The target was a ferredoxin from Ignavibacteria.

Target sequence: MTMIITEDCINCGACAVECPTEAIYGPGESWVENGKSLTPLSNEHFYLVTEICNECSGFKKIKCIKICPMDAIKKI

Starting minibinder sequence: PPPLNSPEFVKKLAEAIKKLLEKYPGKDAKELAKKFIELVAKTPDIEEVVDTVKEWMKNPKNKRLAMDMYIIYISVVRKARRAQ

This is the structural model for those sequences.
Amino acid sequence: MTMIITEDCINCGACAVECPTEAIYGPGESWVENGKSLTPLSNEHFYLVTEICNECSGFKKIKCIKICPMDAIKKI
Amino acid sequence: PPPLNSPEFVKKLAEAIKKLLEKYPGKDAKELAKKFIELVAKTPDIEEVVDTVKEWMKNPKNKRLAMDMYIIYISVVRKARRAQ
Repeated sequence: MTMIITEDCINCGACAVECPTEAIYGPGESWVENGKSLTPLSNEHFYLVTEICNECSGFKKIKCIKICPMDAIKKI
Repeated sequence: PPPLNSPEFVKKLAEAIKKLLEKYPGKDAKELAKKFIELVAKTPDIEEVVDTVKEWMKNPKNKRLAMDMYIIYISVVRKARRAQ
């Protein structure tokens, strides 16, 4: 399963606030893997790093999906 | 960390909402903003806030204001959590 944030994102940041594994980054923000800074996956909106996301294992719901007012976060 | 409905949090939210209302003149906008501040004061749970905002967004008359208030709410949440 791959989780993505679509172009419907209004850049509010609620999903990043709620993400338990801190898998969500802001537009243009570098992300880190194994101590290395990596190129942002989007310069236009918040984005989700599937390598860091555990799909809210240990919770009853996927928190980022629940707090997105635009329903911009999809499973594909 | 203090809850997202503490008096200080609600005060900061109300100040930011007051500035937003300069773009939304009229009694209807003031009434919706009052309801939003009351909602936030009643619950520390962002999920309850977003559920209500999405309900308000179903009415096109209210959609833009409801979205803008949620954006402001999250910006205040982010500031409060960074201060911790």

All structures and effects described here were predicted by a model, and none was checked by experiment.

The first design carried I74Y, and computed binding fell sharply. In helix 4 of the binder, I74 had rested against target G13 and A14, whereas the tyrosine variant could not be placed reliably. A bulky ring may not fit so close to the target backbone. The starting design remained the current lead.

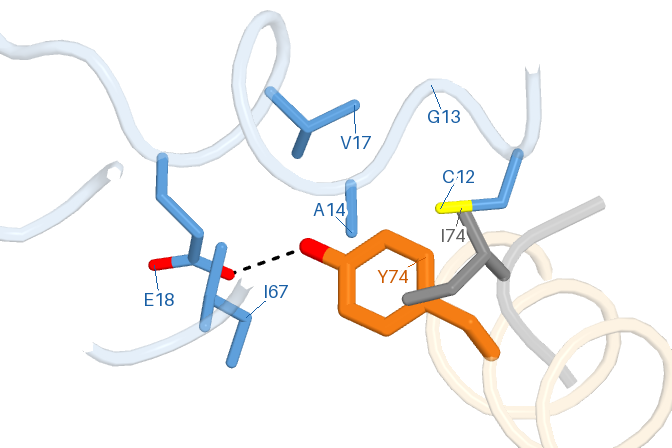
I74Y near target G13 and A14, with the old side chain gray, the new one orange and target residues blue. Only one of the repeated predictions is pictured each time, with dashes for its possible hydrogen bonds; the text follows the consensus of the predictions, so the two can differ.

I46M with I74R also sent computed binding far down. Binder I46, in helix 3, had touched target I67, but the variant had no dependable binding mode. A long, charged arginine plausibly suited the small G13 and A14 poorly, although the edits were not separated.

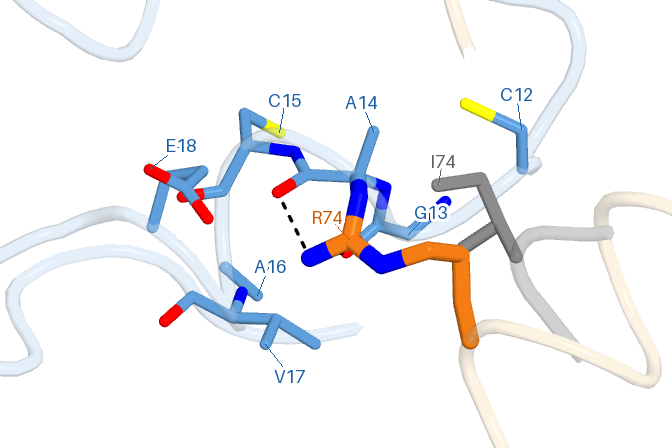
I74R beside target residues C12 through E18.

With V50T and K54I, both in helix 3, computed binding went down. Threonine kept the valine's contact with target I67 but lost P69, while isoleucine stayed on P69 without the lysine's salt bridge to target D71. Binder Y70 also lost its hydrogen bond to the target backbone. Any of these losses could have contributed.

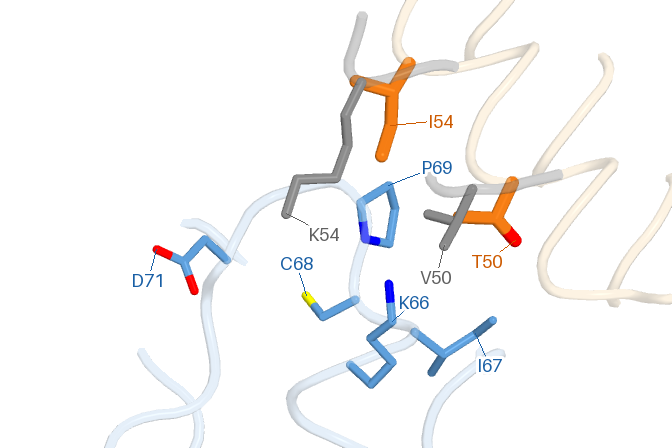
V50T and K54I with target I67, P69 and D71.

Pairing I71V with V77W in helix 4 lowered computed binding. The shorter valine still reached target I10 but no longer C12, which binder Y70 also left. Tryptophan turned a marginal contact with target V17 into packing against V17 and E18, but the salt bridge from binder R81 to E18 disappeared. The added bulk apparently did not offset these losses.

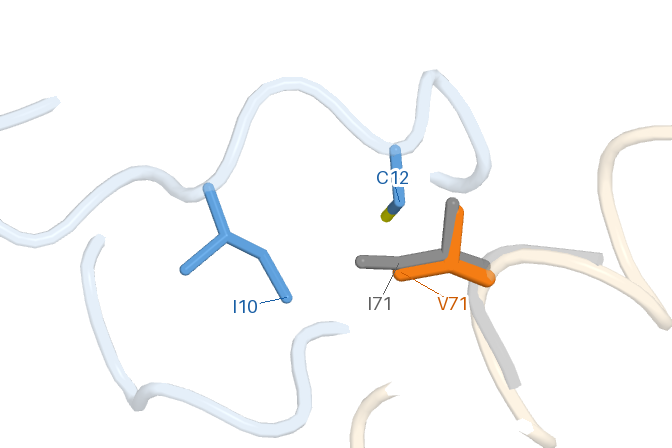
I71V next to target I10 and C12.

Y70M alone reduced computed binding. This helix 4 tyrosine had lain against target C12, A14 and P69 and hydrogen-bonded to the backbone of I67. Methionine, which offers neither ring nor hydroxyl, left the binder's position uncertain.

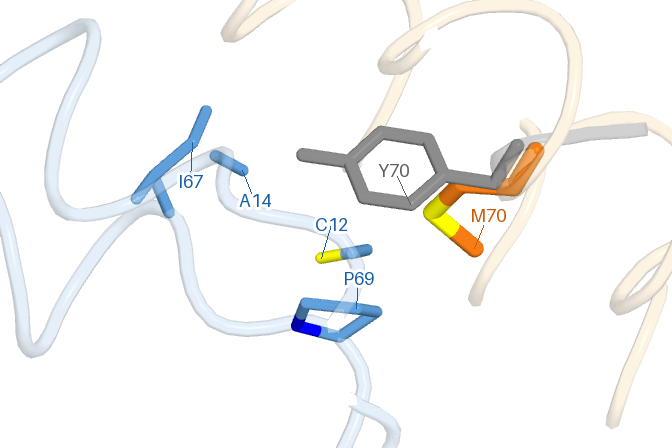
Y70M among target C12, A14, I67 and P69.

Computed binding went up with M57I and K63R, and this design became the current lead. In helix 3, the methionine had only grazed target P69 and M70, whereas isoleucine packed against both. Binder residue 63, in helix 4, made no lasting target contact in either form. Closer nonpolar packing at 57 was therefore the likelier cause, though it was not tested alone.

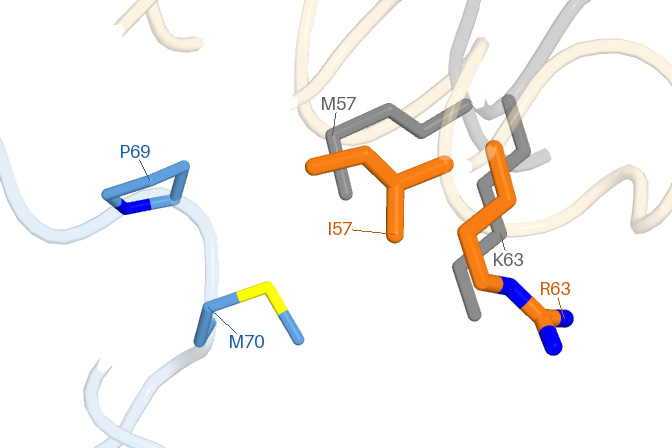
M57I and K63R, with target P69 and M70 drawn.

The design combining K54R and M67E showed a large drop in computed binding. Arginine preserved the contacts with target P69 and D71 and added hydrogen bonds to the backbone of I65, K66 and C68. In helix 4, glutamate touched target I10 and M70 just as methionine had. Placing a charge against those hydrophobic side chains may have cost more than the new bonds returned.

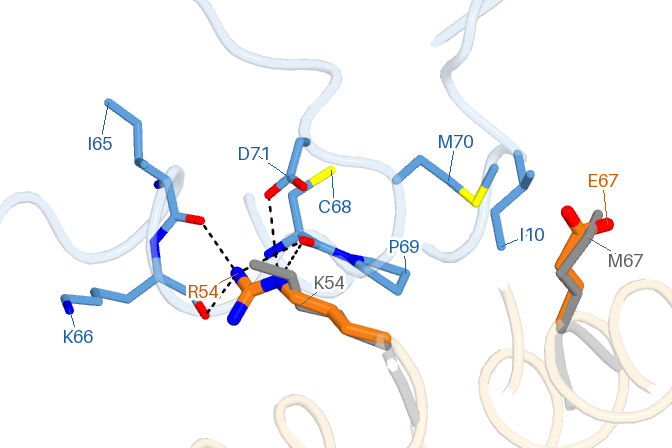
K54R and M67E with target I10, K66, P69, M70 and D71.

Y70M together with I74M took computed binding down. Methionine at 70 retained only target P69, giving up C12, A14 and the backbone hydrogen bond. Methionine at 74 spread from target A14 onto C12 and V17. Binder E47 gained a salt bridge to target K66, while R81 lost its own to E18. The result was consistent with a need for the tyrosine, but left the effect of I74M unresolved.

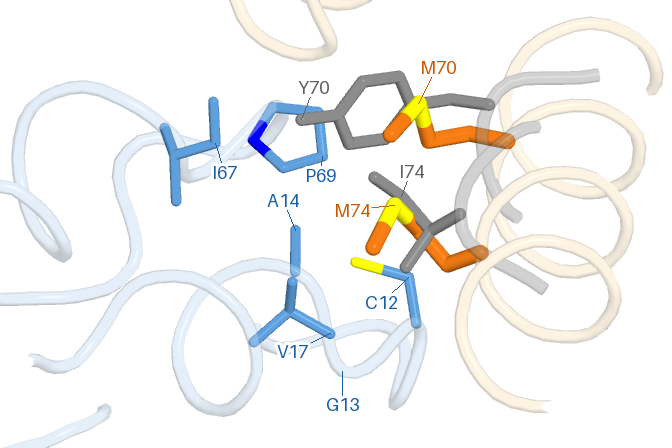
I74M and Y70M facing target C12, A14, V17, I67 and P69.

Computed binding declined steeply with V50I and R81K. Isoleucine touched target I67 and P69 as valine had, and lysine, in helix 4, stayed on V17 but lost the salt bridge to E18. Binder E47 came close to the like-charged target E18, and binder I57 left target M70. The larger residue at 50 may have shifted helix 3, but the contacts did not single out a cause.

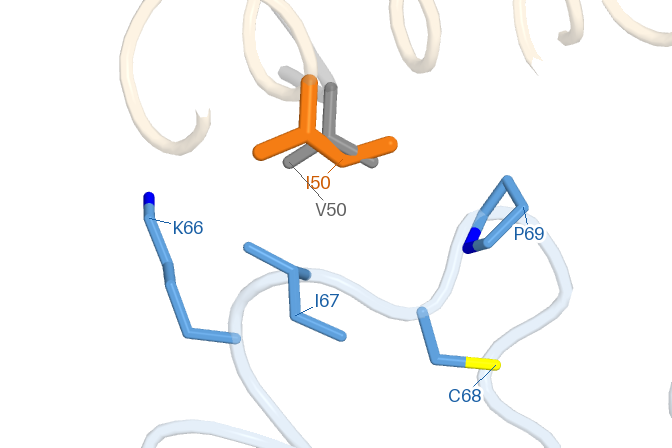
V50I beside target K66, I67, C68 and P69.

I46M with R78I raised computed binding substantially, making this design the current lead. Methionine kept the contact with target I67 and extended to E18. In helix 4, isoleucine replaced arginine against target V17, giving that hydrophobic residue an uncharged partner. Either edit could have supplied the gain, and the earlier drop with I46M now looked more attributable to I74R.

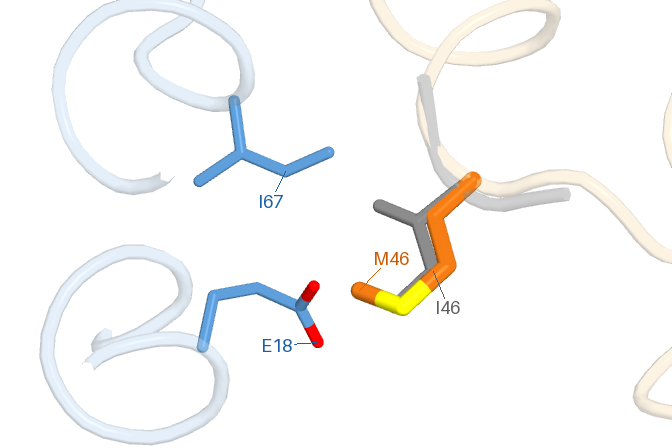
I46M with target E18 and I67.

E47Y increased computed binding and was carried forward into the current lead. The helix 3 glutamate had only brushed target K61, K66 and I67. Tyrosine packed against these, as well as K63 and E18, and hydrogen-bonded to E18. Its ring probably suited the nonpolar stems of the lysines, while its hydroxyl gave E18 a donor in place of a nearby negative charge.

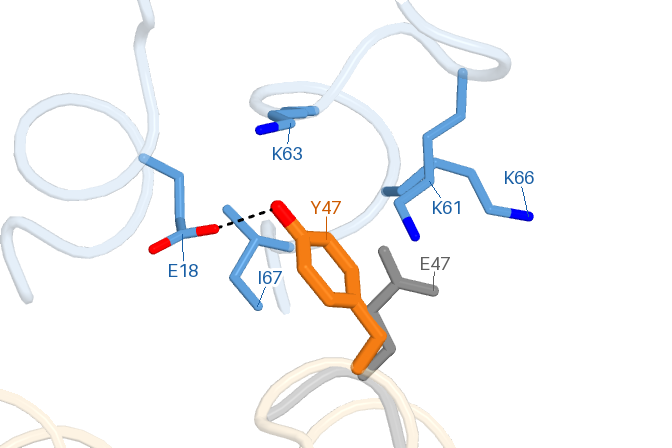
E47Y among target E18, K61, K63, K66 and I67.

After Y47H and K54F, computed binding was far lower, and no reliable complex emerged. The shorter histidine may have been unable to reproduce the tyrosine's packing and bond to target E18, and phenylalanine could not form the lysine's salt bridge to target D71. Their separate costs were unknown.

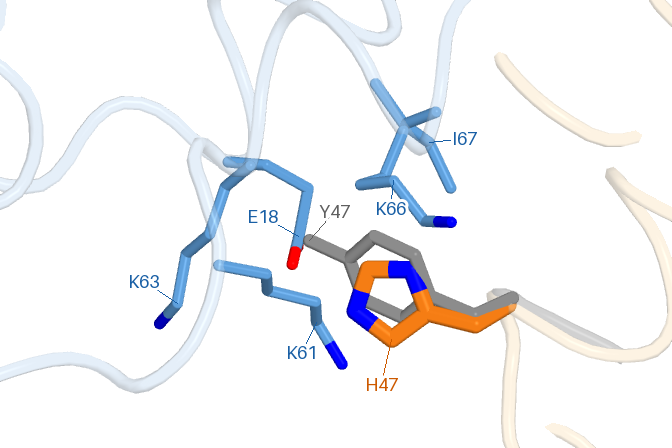
Y47H laid onto the earlier design's pose, with target E18, K61, K63, K66 and I67.

I57R brought computed binding down. Arginine stayed against target M70 but exchanged packing on P69 for a hydrogen bond to its backbone. Binder M67 picked up P69, and R81 bonded to the backbone of target V17. Despite these additions, the spot appeared to prefer a compact hydrophobic side chain.

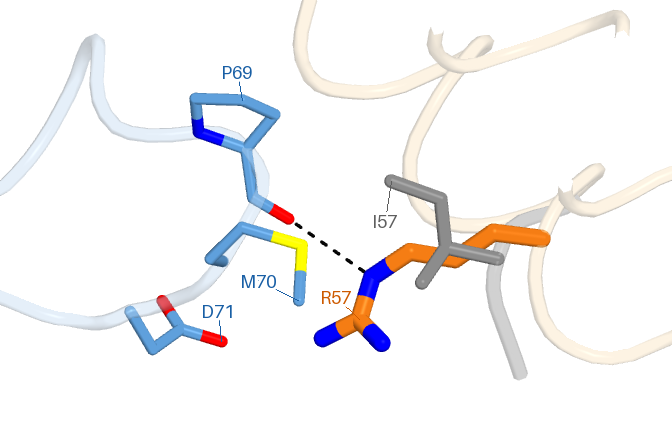
I57R near target P69, M70 and D71.

R81M left computed binding essentially unchanged, and the current lead kept its arginine. Methionine maintained the contact with target V17 without the salt bridge to E18. That ion pair thus seemed dispensable here, which suggested that its loss alone had not explained the earlier declines.

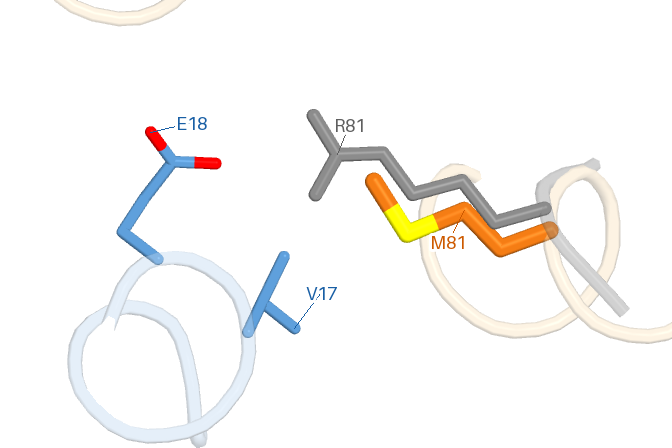
R81M beside target V17 and E18.

A large fall in computed binding followed I74E with R81Q, and the model found no convincing placement. The original residues had contacted target A14 and target V17 and E18, respectively. Since position 81 had just tolerated losing its charge, a carboxylate against the nonpolar A14 was the more likely problem, though glutamine was not tested alone.

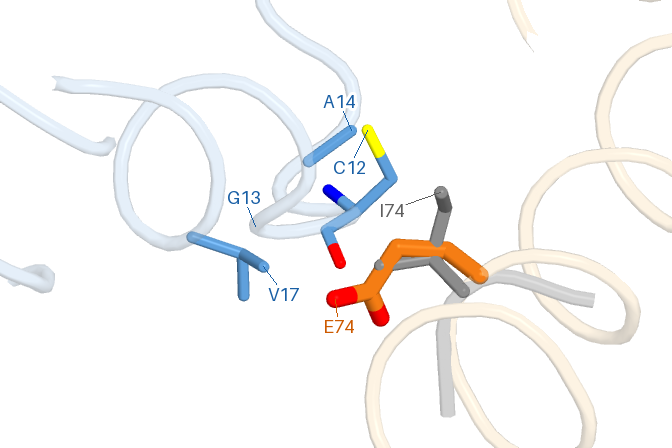
I74E facing target C12, G13, A14 and V17.

Computed binding held about level with V50A and K54R, which were not retained. Alanine kept target I67 but lost P69, which binder V53 now touched. Arginine preserved the lysine's contacts and added hydrogen bonds to the backbone of target K66 and C68. The edits may have offset each other, and the tolerance of K54R here pointed toward M67E as the cause of the earlier drop.

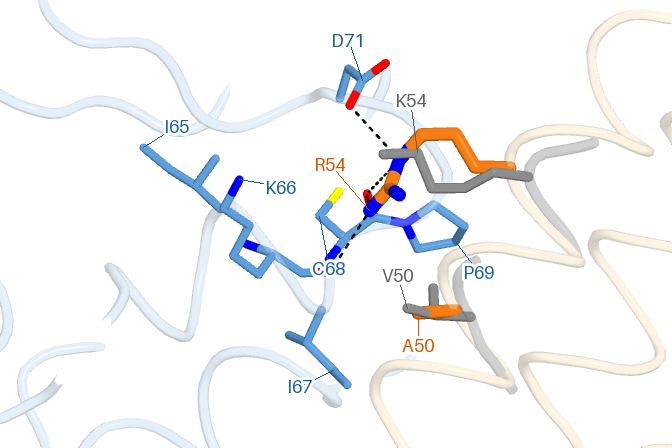
K54R and V50A along target I65 through P69, with D71.

Y70D drove computed binding down heavily and left no trustworthy binding arrangement. Aspartate is short and charged, so it probably could neither cover target C12, A14 and P69 nor reach the I67 backbone as tyrosine had.

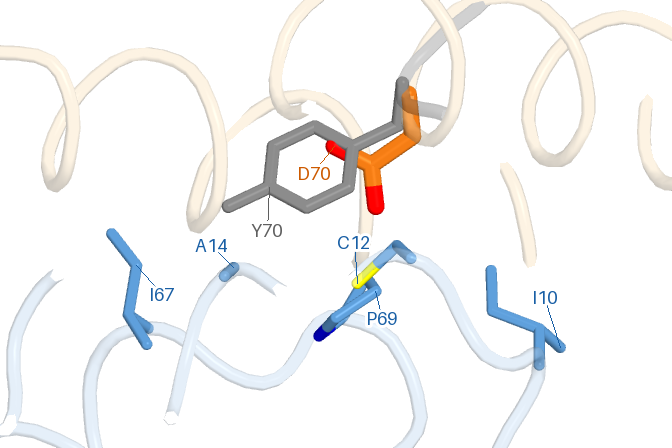
Y70D laid onto the earlier design's pose, with target I10, C12, A14, I67 and P69.

With Y47M, computed binding dropped markedly. Methionine still lay against target K61, K66 and I67, but lost K63 and both the packing and the hydrogen bond with E18. Binder M46 also left E18, and R81 no longer packed against target V17. The tyrosine's ring and hydroxyl thus appeared to secure this part of the interface.

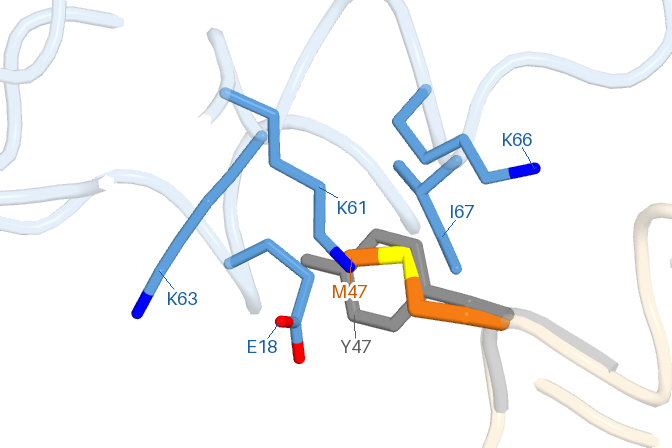
Y47M with target E18, K61, K63, K66 and I67.

The best design overall carried I46M, E47Y, M57I, K63R and R78I. Its computed binding was far above that of the starting design, and its interface was predicted with confidence.

Final sequence: PPPLNSPEFVKKLAEAIKKLLEKYPGKDAKELAKKFIELVAKTPDMYEVVDTVKEWIKNPKNRRLAMDMYIIYISVVIKARRAQ

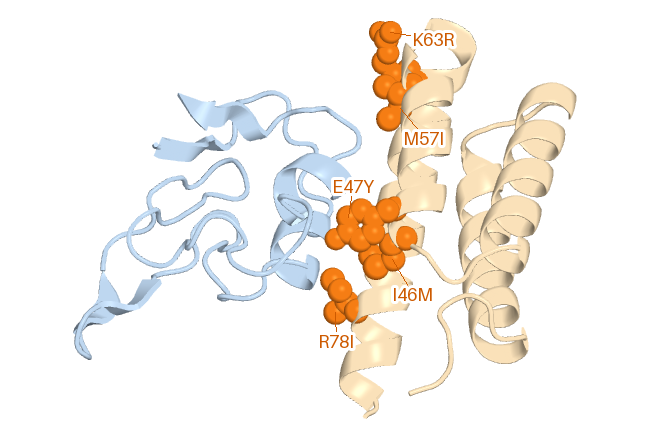
The final complex, with the target pale blue, the binder pale orange and side chains that differ from the start as orange spheres.

The predictions favored a largely hydrophobic face on binder helices 3 and 4, anchored by tyrosines that both packed and hydrogen-bonded. Y47 lay against target K61, K63, K66 and I67 and bonded to E18, while Y70 covered target C12, A14 and P69 and bonded to the I67 backbone. Methionine replaced neither. Around them, the favored design used flexible methionines at 46, against target E18 and I67, and at 67, against target I10 and M70. Branched nonpolar residues filled the rest: V50 on target I67 and P69, I57 on P69 and M70, I71 on I10 and C12, I74 on A14, and I78 on V17. Several of these preferences rested only on paired edits.

Lysine or arginine at 54 suited target D71, whereas position 81 accepted methionine without its salt bridge. The predictions argued against a bulky ring at 74 and against charges at 57, 70 and probably 67 and 74, where extra hydrogen bonds, when they formed, did not make up for the loss of a nonpolar partner.